Designing a minibinder against a bacterial DUF1801 domain-containing protein

Target sequence: MKSVEVDKYLADLDPDRKAALETIRSLIFDTIPGVVETMKYRMPTYELEDVVCAVASQKHYMSLYMDTFLVEKYRSTLGNLDIGKSCIRFKRINDLPLNIVKKILVETVKRKGRA

Starting binder: SPEEEALVKELLKILASFIGHMEEKGMSKAESYKKKIAEAKTIDQLKDLVYDMSSDLRNHEFQ

Folding the sequences together gives this model.
Amino acid sequence: MKSVEVDKYLADLDPDRKAALETIRSLIFDTIPGVVETMKYRMPTYELEDVVCAVASQKHYMSLYMDTFLVEKYRSTLGNLDIGKSCIRFKRINDLPLNIVKKILVETVKRKGRA
Amino acid sequence: SPEEEALVKELLKILASFIGHMEEKGMSKAESYKKKIAEAKTIDQLKDLVYDMSSDLRNHEFQ
């Protein structure tokens, strides 16, 4: 179920940032139908039992937080993106390989289902 | 401007909430962030602090 607090967060963004984060939001709900959307630490946060991923709009880039181990596993396929300890940074949605993001989300959910 | 003043007030509320979360979790960085908040002079500095503190809180959560 979509969060009203996340709706407000997105509404306050510049149009290009709003559109980019809405694309990622749709990918998350399409990939993980039972996911719970919340606002935590002023970030849209996505959980099944614990955190699966989170997104943030920053001054010069957007950040996508996902499982650190899986981000490292797929690092070579994430292109030239700036990958920090816990986040993938991108300036435009087209710079983010959504097929790889989806793979990471699927594998994150599979690991949680095995627990 | 009234719009900028409203944004500053909102950012300060967020930062105060983050300080509370850091203190609840025993994070020593809370004290240095309080100083940085008090010293901030621009909206951009406040926004940078929101990013930095939210990132530290998220990282603490992941260990």

The structures and binding effects described here, however plausible, were computed rather than measured.

1. The first variant had glutamine in place of Phe18, a residue in the binder's first helix that packed against the target's Tyr41 and Arg42. Its interface was predicted to bind worse. No reliable pose emerged, so new contacts could not be read, but a flexible amide was probably a poor substitute for a broad aromatic face.

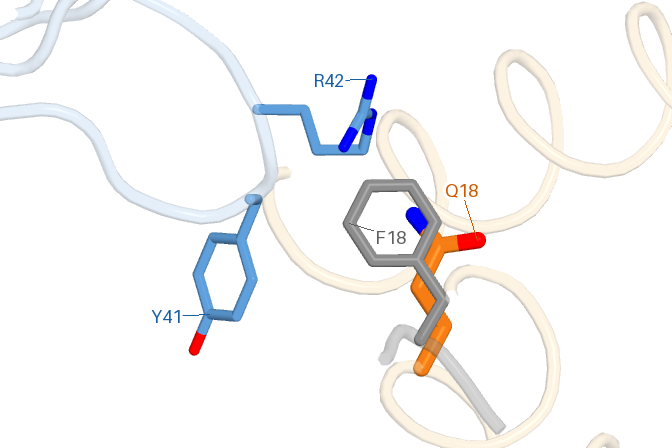
Glutamine in place of Phe18 near the target's Tyr41 and Arg42, with the old side chain gray, the new one orange and target residues blue. Only one of the repeated predictions is pictured each time, with dashes for its possible hydrogen bonds; the description keeps to bonds found in a majority of the models.

2. Isoleucine went in place of Lys25, which only grazed the target's Tyr41. This left predicted binding about the same. Isoleucine made no lasting contact, and there had apparently been little to lose.

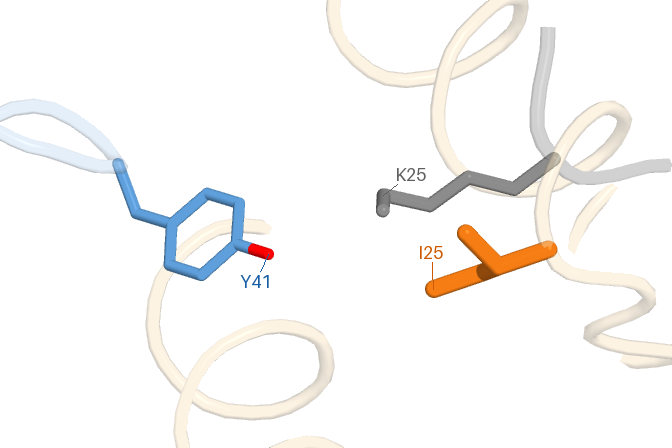
Isoleucine in place of Lys25, with the target's Tyr41.

3. With methionine in place of Ile14, which rested against the target's Arg42, the model expected an equivalent binder. Methionine packed on the same arginine, suggesting that either hydrophobic shape could cover it.

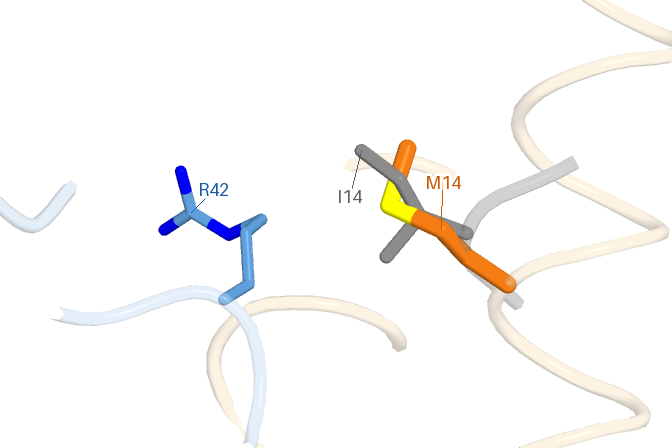
Methionine in place of Ile14, with the target's Arg42.

4. Aspartate was put in place of Glu10, which formed a salt bridge with the target's Arg42. On this prediction, binding would be little different. The shorter acid lost the bridge, so that pairing probably contributed little.

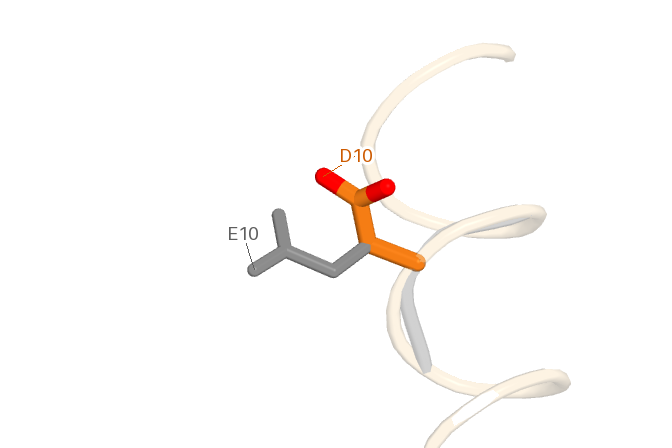
Aspartate in place of Glu10, with the old binder laid onto the new pose and no target residue close enough to draw.

5. Lysine in place of Glu61 reversed a charge in the binder's third helix. The glutamate had a salt bridge to the target's Lys40 and both packed on and hydrogen-bonded to Tyr41. The variant was predicted to bind about as well. Lysine had no stable contact, but the binder also docked differently, so this said little about glutamate's worth in the original pose.

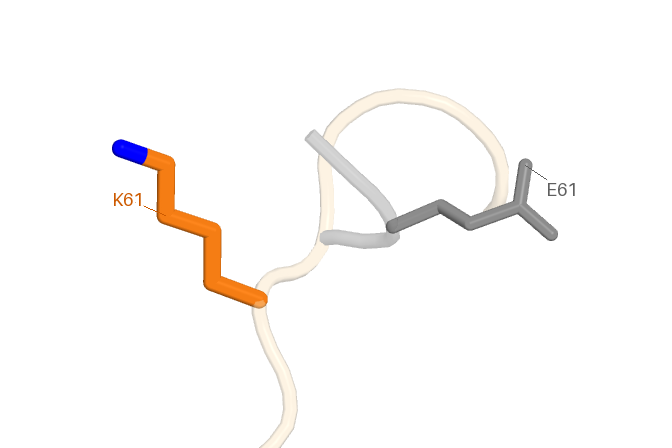
Lysine in place of Glu61, with the old binder laid onto the new pose and no target residue close enough to draw.

6. Next came asparagine in place of Asp48, which lay just within reach of the target's Lys59. The replacement made no real difference to computed binding. Asparagine brushed the lysine just as lightly, so the charge seemed unimportant here.

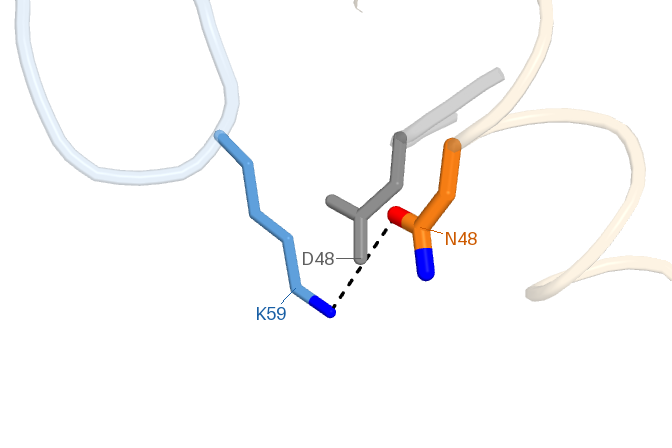
Asparagine in place of Asp48, with the target's Lys59.

7. With glutamate in place of Ser55, a third-helix residue that scarcely reached the target's Tyr65, the model expected a superior binder. Glutamate formed a salt bridge with the target's Arg89, and the binder's Lys25 gained a hydrogen bond to Tyr41. The longer, negative side chain probably helped by reaching a positive charge that serine could not. This became the best design so far.

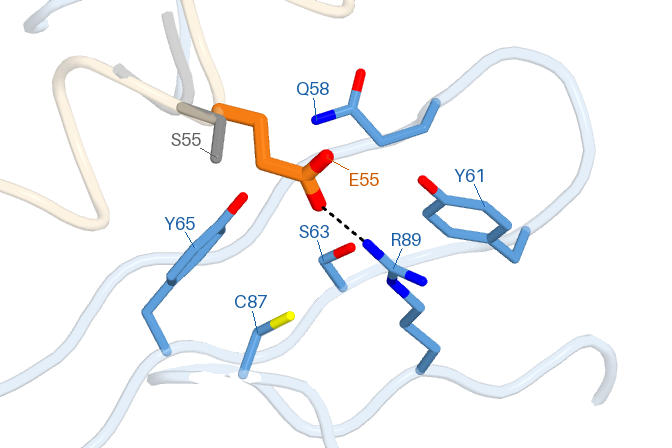
Glutamate in place of Ser55, with target residues including Tyr61, Tyr65 and Arg89.

8. Keeping Glu55, the next variant added glutamate in place of Ser17, which had no steady hold on the target. Predicted binding stayed much the same. The glutamate found no partner either, so this acid offered no evident benefit.

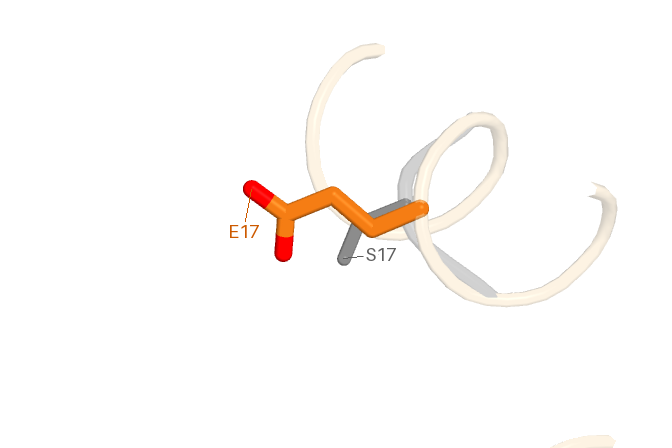
Glutamate in place of Ser17, with no target residue close enough to draw.

9. Tyrosine went in place of Leu57, which packed on the target's Tyr41. The resulting interface was predicted to bind worse. The new ring still touched Tyr41, but the binder's Phe18, His21 and Lys25 all lost their contacts with it. Despite some new contacts from the binder's Glu55 and Arg58, the extra bulk seemed to have pushed the first helix off that target ring.

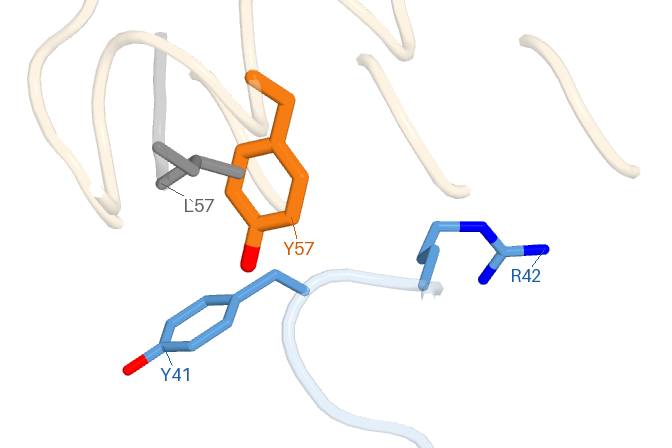
Tyrosine in place of Leu57, with the target's Tyr41 and Arg42.

10. Glutamate was tried in place of Asn59, which lightly touched the target's Tyr65, Lys85 and Ser86. It made the binder hold the target better in the model. Glu59 packed on Tyr65 and hydrogen-bonded to Ser86, while the binder's Phe62 gained packing on Asp67. Greater reach likely turned glancing contacts into firmer ones, and Glu59 joined Glu55 in the best design so far.

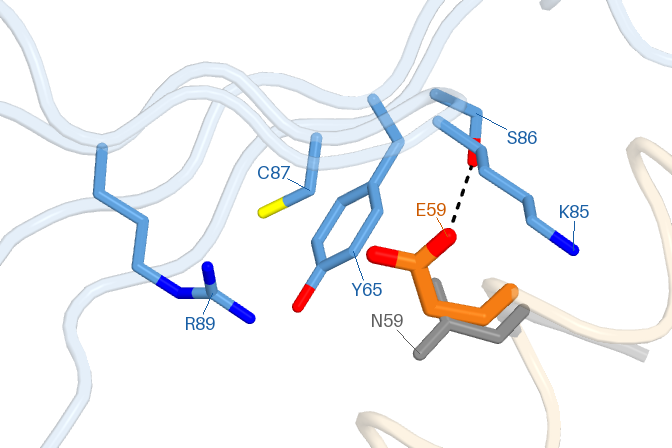
Glutamate in place of Asn59, with target residues including Tyr65, Lys85 and Ser86.

11. Methionine was installed in place of Arg58, which packed on the target's Tyr41, Met43, Thr45, Ala54 and Tyr65 and hydrogen-bonded to Thr45 and the Lys40 backbone. The model expected a far superior binder. Methionine kept that packing without the hydrogen bonds. The binder's Glu55 gained a hydrogen bond to Tyr65 and its Glu61 engaged Tyr41, although Glu59 lost its bond to Ser86. This largely nonpolar pocket probably preferred a neutral, flexible chain to a charge that was costly to bury. Met58 was carried forward with both glutamates.

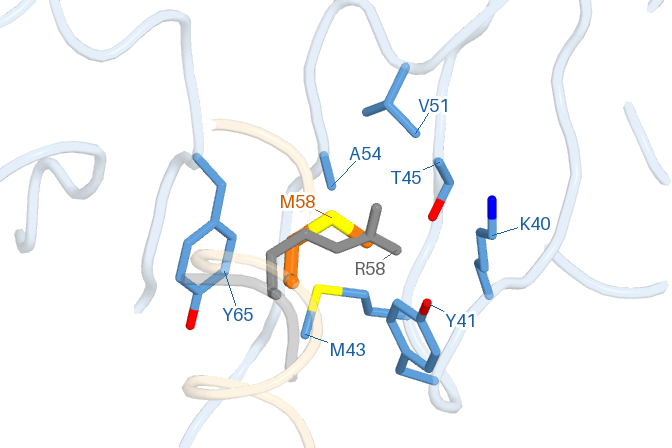
Methionine in place of Arg58, with target residues including Tyr41, Met43, Thr45, Ala54 and Tyr65.

12. Lysine went in place of Glu23, which made no consistent target contact. On this prediction, binding would be essentially unchanged. Lysine also stayed clear of the target, which likely explained why the charge reversal was tolerated.

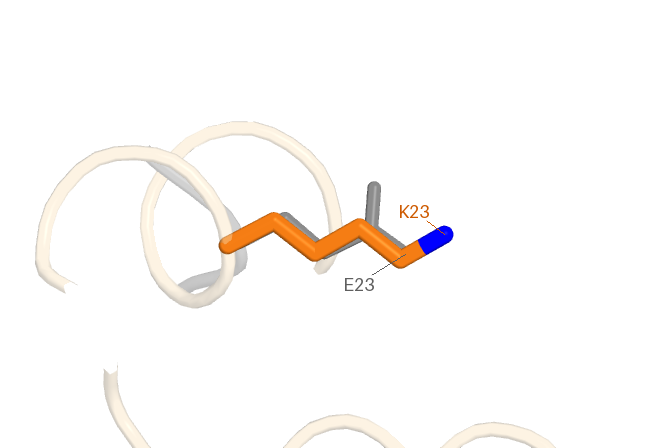
Lysine in place of Glu23, with no target residue close enough to draw.

13. Another variant had aspartate in place of Tyr51, which lay against the target's Gln58 and Lys59. Its interface was predicted to bind no differently. Aspartate kept only the Gln58 contact. The binder's Glu55 and Glu59 let go of Tyr65, while Glu59 bonded to Ser86, so losses and gains may have balanced.

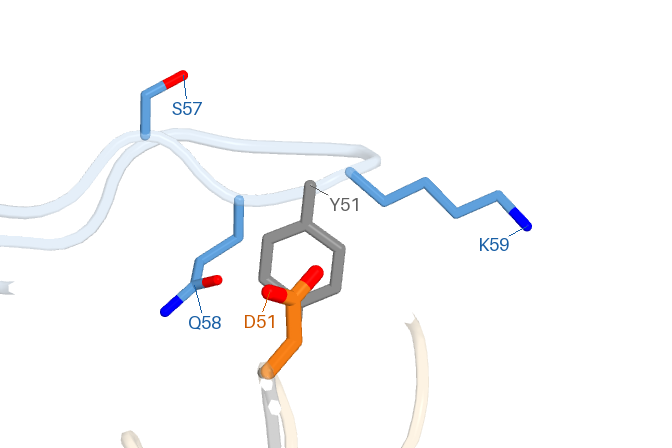
Aspartate in place of Tyr51, with the target's Ser57, Gln58 and Lys59.

14. Lysine in place of Leu57, the leucine resting on the target's Tyr41, made the binder worse in the model. Lysine still packed on the ring, but the binder's Lys25 lost its hydrogen bond there. A long, charged side chain probably fitted this spot less well than compact, nonpolar leucine.

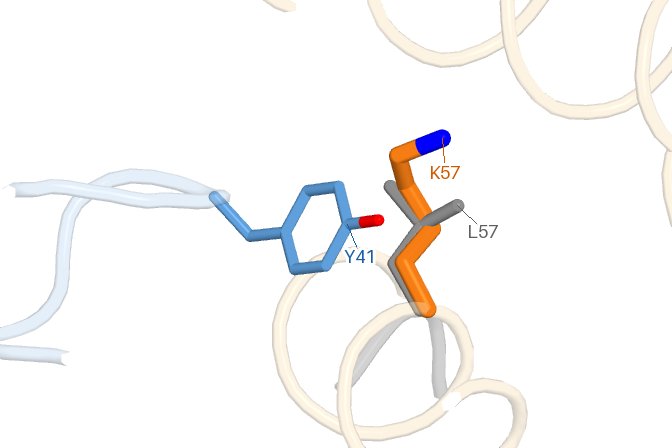
Lysine in place of Leu57, with the target's Tyr41.

15. With tyrosine in place of Phe18, which packed on the target's Tyr41 and Arg42, the model expected a comparable binder. Tyrosine kept both contacts and added a hydrogen bond to the Tyr41 backbone. Other contacts shifted, with the binder's Lys25 and Ser54 leaving Tyr41. Alongside the glutamine variant, this suggested that the ring was what mattered.

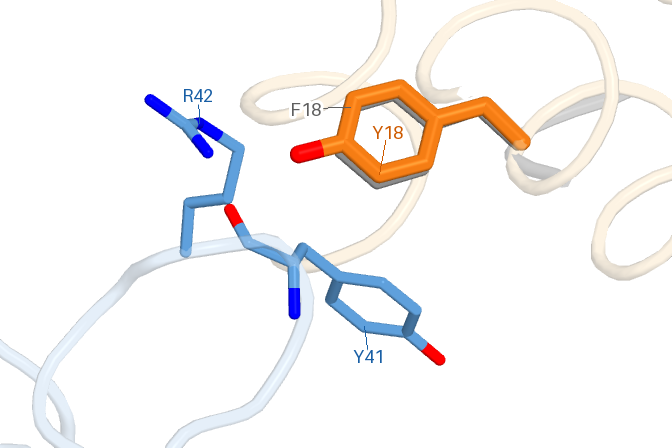
Tyrosine in place of Phe18, with the target's Tyr41 and Arg42.

16. Tyrosine was again put in place of Leu57, against the target's Tyr41, now with Met58 and Glu59 present. On this prediction, binding would be far weaker. Tyrosine packed on Tyr41, and the binder's Lys25 again lost its hydrogen bond. Crowding was plausible, but that small change in contacts did not explain so large a drop.

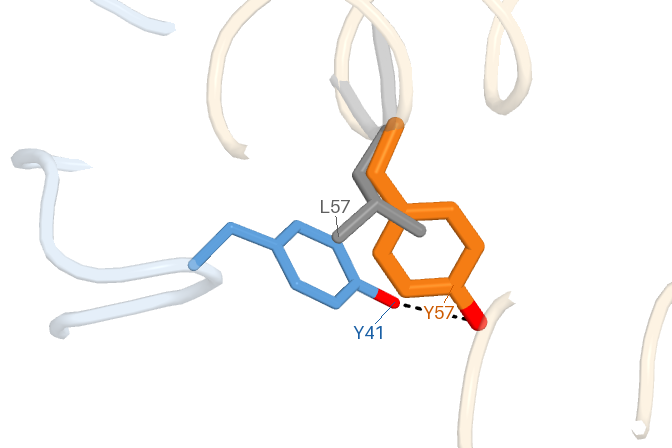
Tyrosine in place of Leu57 in the Met58 design, with the target's Tyr41.

The best design overall came from variant 11. It carried Glu55, Met58 and Glu59, had a confidently modelled interface, and was predicted to bind far better than the starting binder.

Final binder: SPEEEALVKELLKILASFIGHMEEKGMSKAESYKKKIAEAKTIDQLKDLVYDMSEDLMEHEFQ

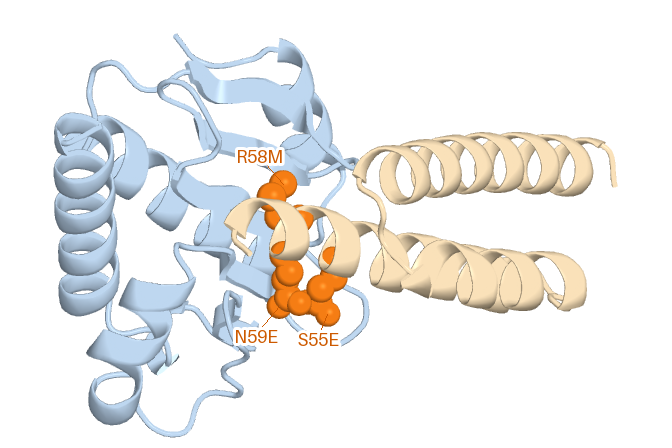
The final complex, with the target pale blue, the binder pale orange and the side chains that differ from the start as orange spheres.

The predictions favored a binder that surrounded the target's Tyr41 and filled the pocket beside it. That meant methionine rather than arginine at binder position 58, an aromatic ring at 18, leucine at 57 and either isoleucine or methionine at 14. They also favored glutamate at 55, reaching the target's Arg89, and at 59, lying against Tyr65. The binder's Phe62 packed broadly around the target's Val51, Tyr65 and Ser86, although it was never varied.

The replacements tried at binder positions 10, 17, 23, 25, 48 and 51 made little predicted difference, and the role of Glu61 remained uncertain. The choices to avoid, on these predictions, were glutamine at 18, a buried arginine at 58, and bulky tyrosine or charged lysine at 57.